# A nanobody against a DUF1902 protein, mutation by mutation

The surface that this nanobody covered had two parts: strands and loops mixing valines with acidic residues, and a helix mixing charged and hydrophobic side chains. It belonged to a DUF1902 domain-containing protein from Alphaproteobacteria.

Here was the target: MSAISLMEEHMVVHVLAVWDDEAKVFVATSDDVPGLVTEAESLDELKRKLTILIPELMELNGAGEEDFRSVPYELTARSREVACVH

And here was the starting nanobody: QVQLVESGGGMVQPGGSLRLSCAASGFTVSDYEMSWVRRAPGKGPEWVSVILGRVDRTSYADSVEGRFTISRDNAKNTLYLQMNSLKPEDTALYYCAREGDKYDSDDFFYWGQGTQVTVSS

In silico complex, binder last:
């Protein structure tokens, strides 16, 4: 069984947070939840926001209703930086 | 207080276009994540589009991507939804929504009253 097949049997929402240096926020997106595009100034703020937002969006979109109250998600934070020699 | 007033709905033939407006008061539209949500007859709500506050980023439901465009005019404090190539399945009551101030078990969104869009064929 491939990793893709195992994921098809268990629903885990994958969220990617990418730092936007101009706006000074993380922008979080997920291909698993329609409409999940949000921003927060810190990962702690983002986690609080995602805990409410994910089940609300899944309920709004009518997906898998009985289990949406307990939706596991995985948050990955990514930043690309440049270290400059002074 | 936060108020959202939608307008611009109406009847249109398939393939036509409409632009919905959401006049906001009590806050600045560019400071908040804002969304369009629709409710078709006899169905639950469906998220349509979102625009972020700080980051210039938009997203769309698969069913409307390429046909609908969310935007805002900060001078008028107004959110827009440009709807092109309309189909009968786009018939719904369209709501403008702003993200809530708190993310606990209370209300997540502030809602307008909605504006009716009917695509007749």
């Amino acid at each position: 069984m491939s990793a893709i097949s195992l994921m098809e049997e268990h629903m885990v929402v994958h969220v990617l947070a990418v730092w936007d240096d101009e706006a000074k926020v993380f922008v979080a997106t997920s291909d698993d939840v329609p409409g999940l595009v949000t921003e927060a100034e810190s990962l702690d703020e983002l986690k609080r926001k995602l805990t409410i937002l994910i089940p609300e969006l899944m309920e709004l979109n009518g997906a898998g209703e009985e289990d949406f109250r307990s939706v596991p998600y995985e948050l990955t934070a990514r930043s690309r930086e440049v270290a400059c020699v002074h | 207080q936060v108020q959202l007033v939608e307008s611009g709905g109406g009847m249109v033939q398939p393939g036509g276009s409409l632009r919905l407006s959401c006049a906001a008061s009590g806050f600045t539209v560019s400071d908040y994540e804002m969304s369009w949500v629709r409710r078709a007859p006899g169905k639950g709500p469906e998220w349509v589009s979102v625009i972020l506050g700080r980051v210039d980023r938009t997203s769309y439901a698969d069913s409307v991507e390429g046909r609908f465009t969310i935007s805002r005019d900060n001078a008028k404090n107004t959110l827009y939804l440009q709807m092109n190539s309309l189909k009968p399945e786009d018939t719904a009551l369209y709501y403008c929504a702003r993200e809530g101030d708190k993310y606990d078990s209370d209300d997540f969104f502030y809602w307008g009253q909605g504006t009716q869009v009917t695509v007749s064929s």

Numbering is sequential along each chain, without an antibody scheme. Every structure and binding verdict here came from computation, with no experiment behind it. Each trial began from the best design so far, which I'll call the parent.

## Trial 1: phenylalanine 108 to glycine

Once phenylalanine 108 became glycine, the predicted interaction was roughly preserved. This CDR3 ring had rested against target Ile52 and Glu56, while glycine only grazed Ile52. Apparently the ring contributed little in this setting. The parent stayed.

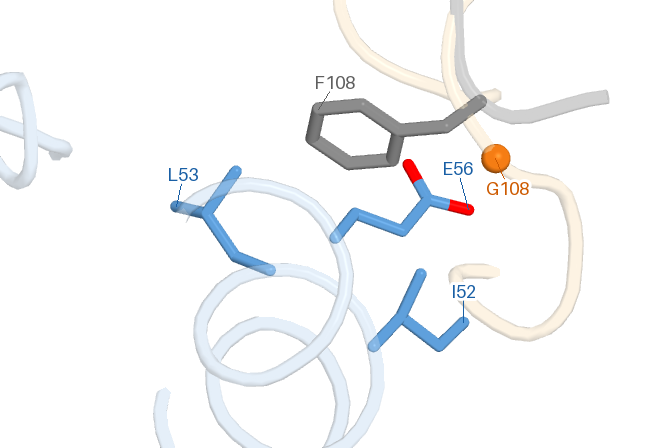
Phenylalanine 108 to glycine, with the old side chain gray, the new residue orange, and target Ile52, Leu53 and Glu56 blue. Dashes in these pictures mark polar contacts in a single prediction; some don't hold up in repeat predictions, and the text doesn't count them.

## Trial 2: glycine 53 to proline

By the model's reckoning, the proline 53 variant was a stronger binder, and it became the parent. In CDR2, glycine's backbone hydrogen bond to target Glu39 gave way to proline packing against that residue. Proline restricts the backbone, so it may also have steadied the loop.

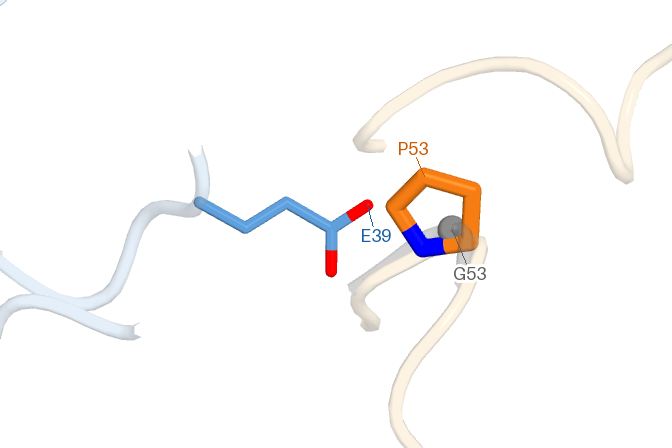
Glycine 53 to proline, beside target Glu39.

## Trial 3: leucine 52 to glycine, glutamate 99 to aspartate

Taken together, glycine 52 and aspartate 99 were predicted to weaken binding greatly, and no reliable pose emerged. The binder's Leu52 had lain against target Val37 and Thr38, and its Glu99 had formed a salt bridge with target Lys49. Lost packing, a shorter acid, or both could have been responsible.

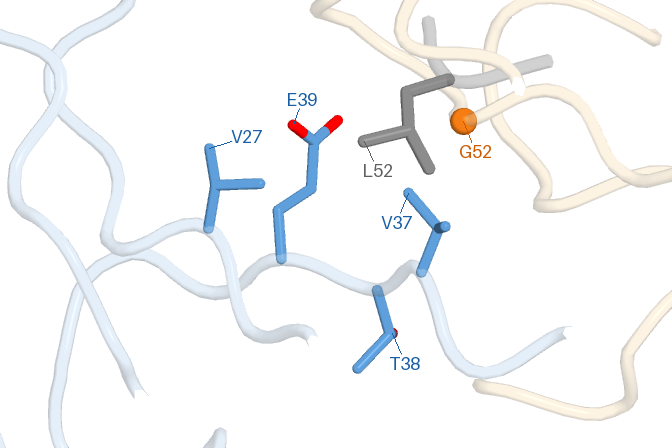
Leucine 52 to glycine, near target Val27, Val37, Thr38 and Glu39.

## Trial 4: glutamate 33 to phenylalanine, proline 53 to glycine

Put simply, phenylalanine 33 with glycine 53 made the modelled binder stick far less tightly, leaving its placement uncertain. In CDR1, Glu33 had hydrogen-bonded to target Thr38 and the Glu39 backbone, and paired with target Lys49. A phenyl ring could replace none of those bonds, though the helpful proline was lost too.

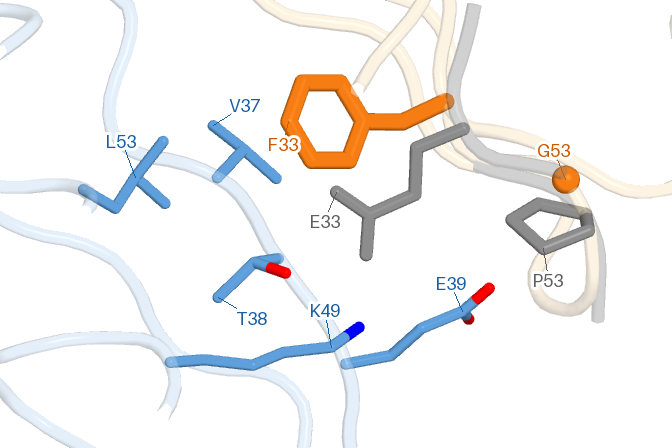
Glutamate 33 to phenylalanine and proline 53 to glycine, near target Thr38, Glu39 and Lys49.

## Trial 5: glutamate 33 to tyrosine, arginine 57 to phenylalanine

With tyrosine 33 and phenylalanine 57 in place, the predicted interaction was severely undermined, and no pose could be trusted. The binder's Arg57 had only brushed target Val27, Thr29 and Val37, so I suspect the loss of Glu33's polar bonds, although neither mutation was tested alone.

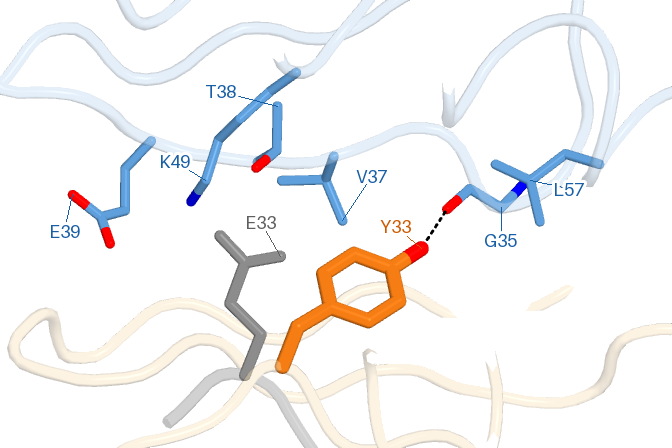
Glutamate 33 to tyrosine, near target Val37, Thr38, Glu39 and Lys49.

## Trial 6: valine 55 to lysine

As the model saw it, the lysine 55 variant bound about as well as the parent, which stayed. Valine had packed against target Asp20 and Val27, its backbone bonding to Glu39. Lysine instead formed salt bridges with target Asp20 and Glu22 and touched Ala23. The binder's Arg57 also gained contacts, while its Trp47 lost a hydrogen bond. Gains and losses seemingly cancelled.

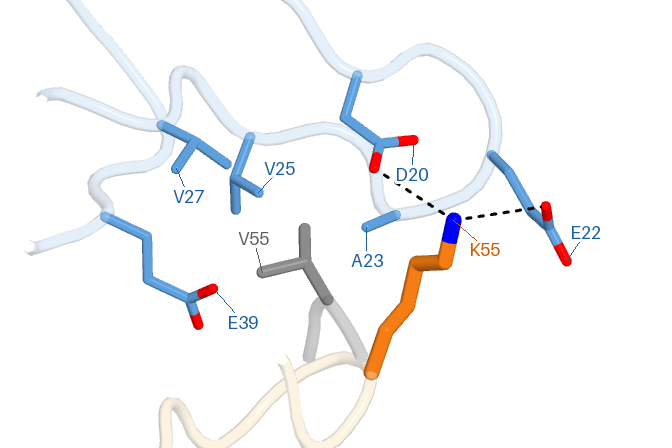
Valine 55 to lysine, near target Asp20, Glu22, Ala23 and Val27.

## Trial 7: tyrosine 103 to alanine

Taken alone, alanine 103 was expected to leave binding about level, and it was not kept. The CDR3 tyrosine had merely skimmed target Glu45 and Arg48, and alanine made no lasting contact. There was probably little to lose.

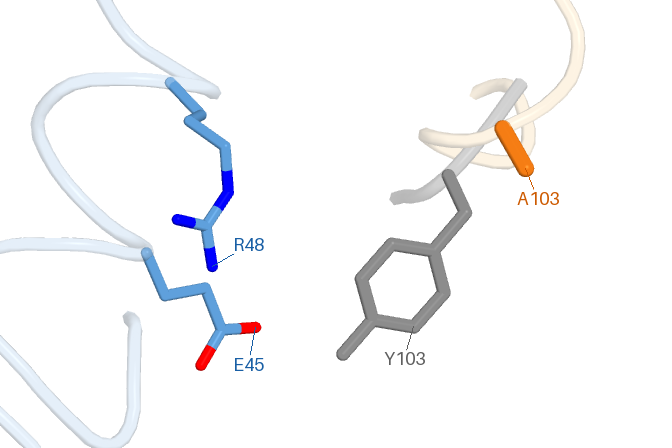
Tyrosine 103 to alanine, near target Glu45 and Arg48.

## Trial 8: arginine 57 to glutamate

In plain terms, glutamate 57 loosened the predicted grip. Both side chains touched the target's strands only lightly, and the binder's Trp111 even gained packing against target Leu60. The contacts explained little, though a negative charge near target Asp20 may have been unwelcome.

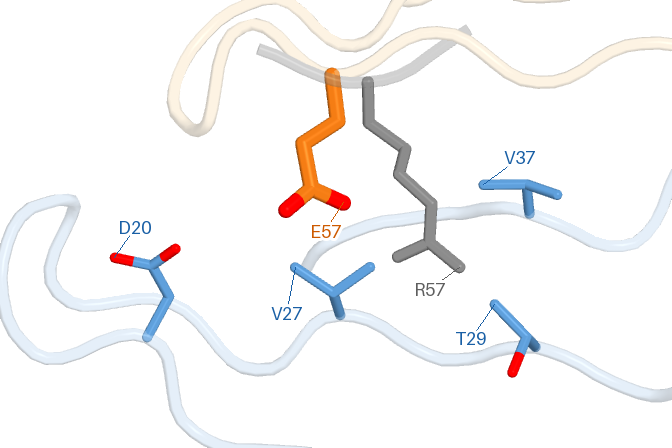
Arginine 57 to glutamate, near target Asp20, Val27, Thr29 and Val37.

## Trial 9: valine 50 to methionine, serine 59 to leucine

Once methionine 50 and leucine 59 entered CDR2, the computed interaction was weakened. Both pressed on target Val37, which serine had already contacted and valine had only grazed. New packing also appeared against target Leu57 and Leu60. The added contacts did not explain the decline; crowding was one possibility.

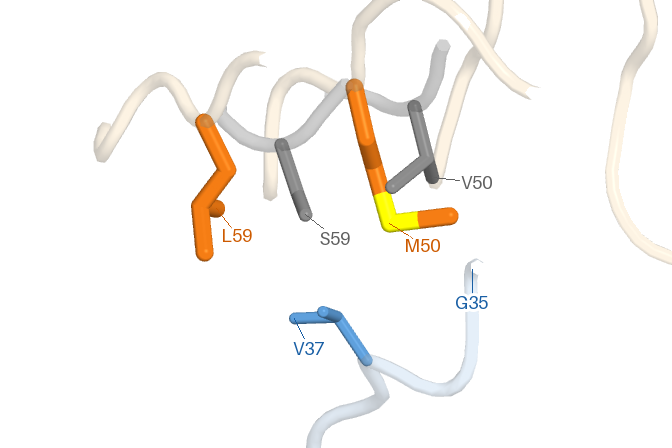
Valine 50 to methionine and serine 59 to leucine, beside target Gly35 and Val37.

## Trial 10: leucine 52 to tyrosine, arginine 57 to lysine

The model judged the variant with tyrosine 52 and lysine 57 a far weaker binder, and could not place it reliably. Lysine kept the charge at a lightly engaged position. Tyrosine was the likelier culprit, perhaps too bulky for leucine's place against target Val37 and Thr38, but the pair left that unresolved.

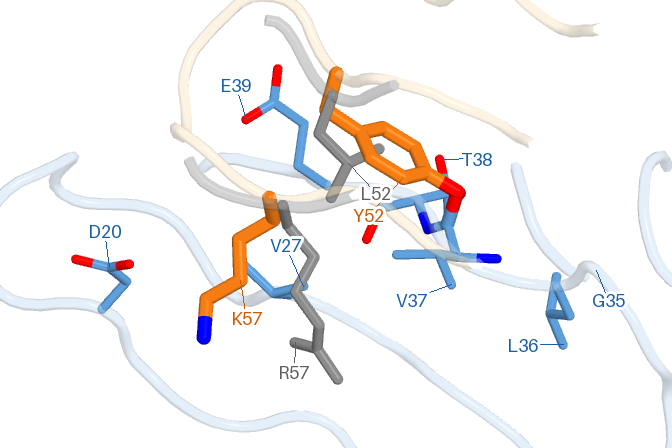
Leucine 52 to tyrosine and arginine 57 to lysine, near target Asp20, Val27, Val37 and Thr38.

## Trial 11: serine 59 to tyrosine, aspartate 106 to histidine

Taken as a pair, tyrosine 59 and histidine 106 were predicted to tighten binding, and both were carried forward. Tyrosine kept serine's contact with target Val37. Histidine brushed target Glu56, whereas aspartate had made no steady contact. The binder's Arg57 gained a salt bridge to target Asp20 and its Phe108 met target Ile52, while its Trp47 lost contacts. Broader packing or less charge repulsion might have helped.

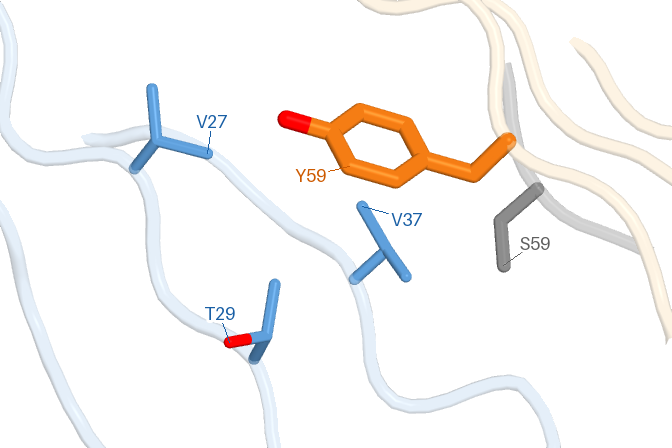
Serine 59 to tyrosine, near target Val27, Thr29 and Val37.

## Trial 12: aspartate 107 to arginine

Put simply, arginine 107 made the modelled binder stick more tightly, giving a new parent. Aspartate had lacked a steady partner. Arginine hydrogen-bonded to the backbone of target Gly35 and Val37, lay against Leu53, and bonded to Glu56 through its own backbone. The binder's His106 settled against the helix, although some packing on target Val37 was lost. Arginine's reach apparently let CDR3 hold strand and helix together.

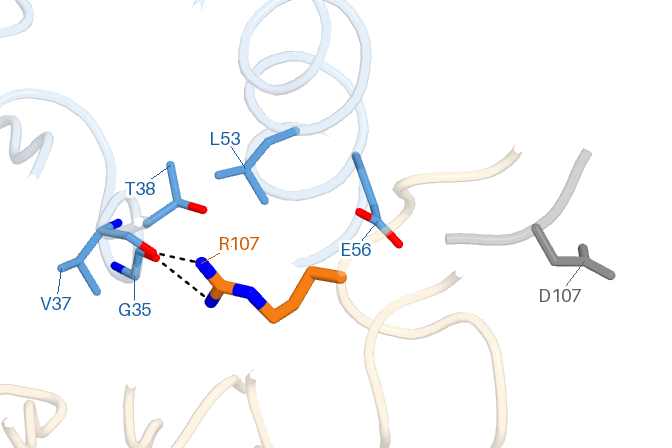
Aspartate 107 to arginine, with the old binder laid onto the new pose, near target Gly35, Val37, Leu53 and Glu56.

## Trial 13: phenylalanine 108 to threonine

Once phenylalanine 108 became threonine, the predicted interaction was undermined. By now the ring lay against target Glu56, Leu57 and Leu60. Threonine touched target Ile52 and hydrogen-bonded to Glu56 but missed both leucines, and the binder's His106 lost its packing. A ring that was dispensable in trial 1 seemed to matter in its new surroundings.

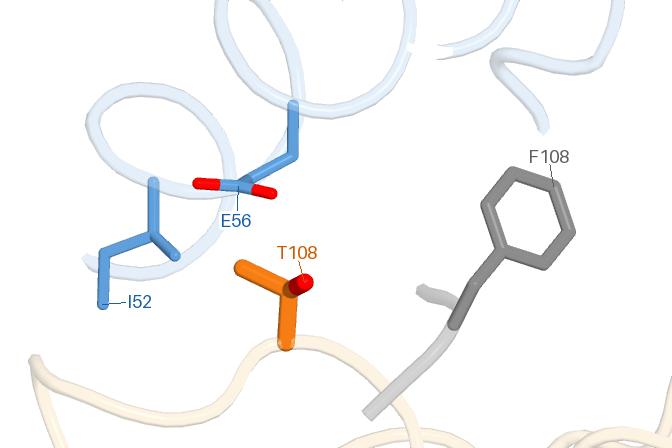
Phenylalanine 108 to threonine, with the old binder laid onto the new pose, near target Ile52 and Glu56.

## Trial 14: histidine 106 to tyrosine

By the model's reckoning, the tyrosine 106 variant was about as good a binder as the parent. Both rings rested on target Ile52 and Glu56, suggesting that either could serve. Histidine stayed.

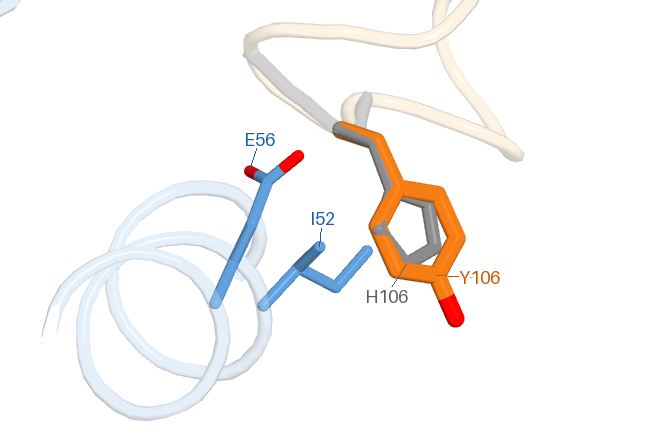
Histidine 106 to tyrosine, beside target Ile52 and Glu56.

## Trial 15: glutamate 33 to threonine, phenylalanine 108 to asparagine

Together, threonine 33 and asparagine 108 were expected to make binding much weaker. Threonine only grazed target Val37 and Thr38, giving up glutamate's hydrogen bonds and its bridge to Lys49. Asparagine bonded to target Glu56 but lost the ring's contacts with Leu57 and Leu60. Both losses plausibly contributed.

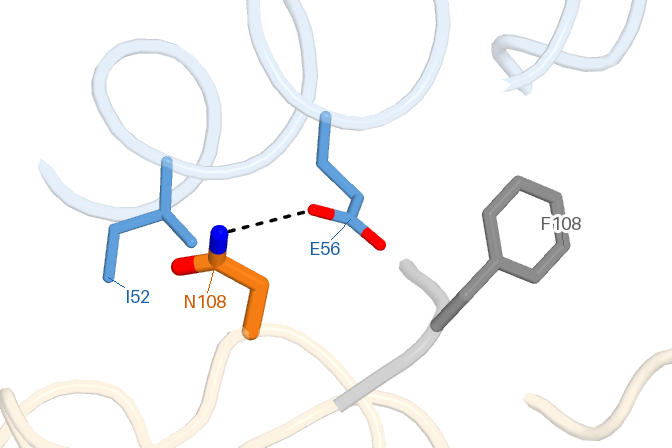
Phenylalanine 108 to asparagine, with the old binder laid onto the new pose, near target Ile52 and Glu56.

## Trial 16: leucine 52 to serine

In short, serine 52 greatly loosened the predicted grip. Leucine had covered target Thr38 and Glu39; serine hydrogen-bonded to Glu39 but left Thr38. The binder's Arg57 also lost its bridge to target Asp20. A new polar bond apparently could not replace leucine's hydrophobic bulk.

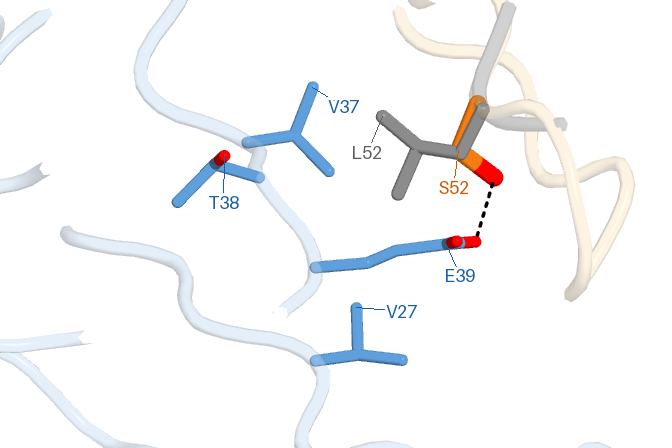
Leucine 52 to serine, near target Val27, Val37, Thr38 and Glu39.

## What the target wanted

The best design came from trial 12 and was predicted to bind far better than the start, with a confidently modelled interface. It carried glycine 53 to proline, serine 59 to tyrosine, aspartate 106 to histidine and aspartate 107 to arginine.

Here was its sequence: QVQLVESGGGMVQPGGSLRLSCAASGFTVSDYEMSWVRRAPGKGPEWVSVILPRVDRTYYADSVEGRFTISRDNAKNTLYLQMNSLKPEDTALYYCAREGDKYDSHRFFYWGQGTQVTVSS

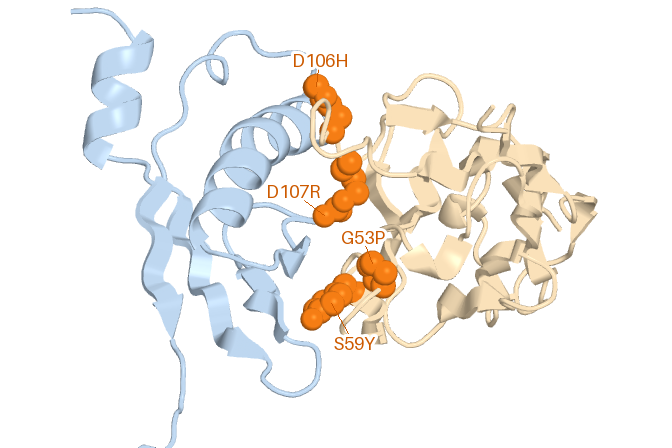
The final complex, with the target pale blue, the binder pale orange, and side chains that differ from the start as orange spheres.

Along the strands, the predictions favored a binder with glutamate at 33, linking target Thr38, Glu39 and Lys49, a medium-sized hydrophobic leucine at 52, and proline at 53. The binder's Arg54 and Arg57 met target Glu41 and Asp20, while its Tyr59 covered target Val37.

Toward the helix, they favored a ring at binder position 106, a long arginine at 107 and, in that company, phenylalanine at 108 against target Leu57 and Leu60. The binder's Glu99 gave target Lys49 another acidic partner.

They argued against an acid at binder position 57 and against small polar residues at 52 or 108. Every variant that replaced the binder's Glu33 or Leu52 fared far worse in the predictions, though of those two only Leu52 was ever changed alone.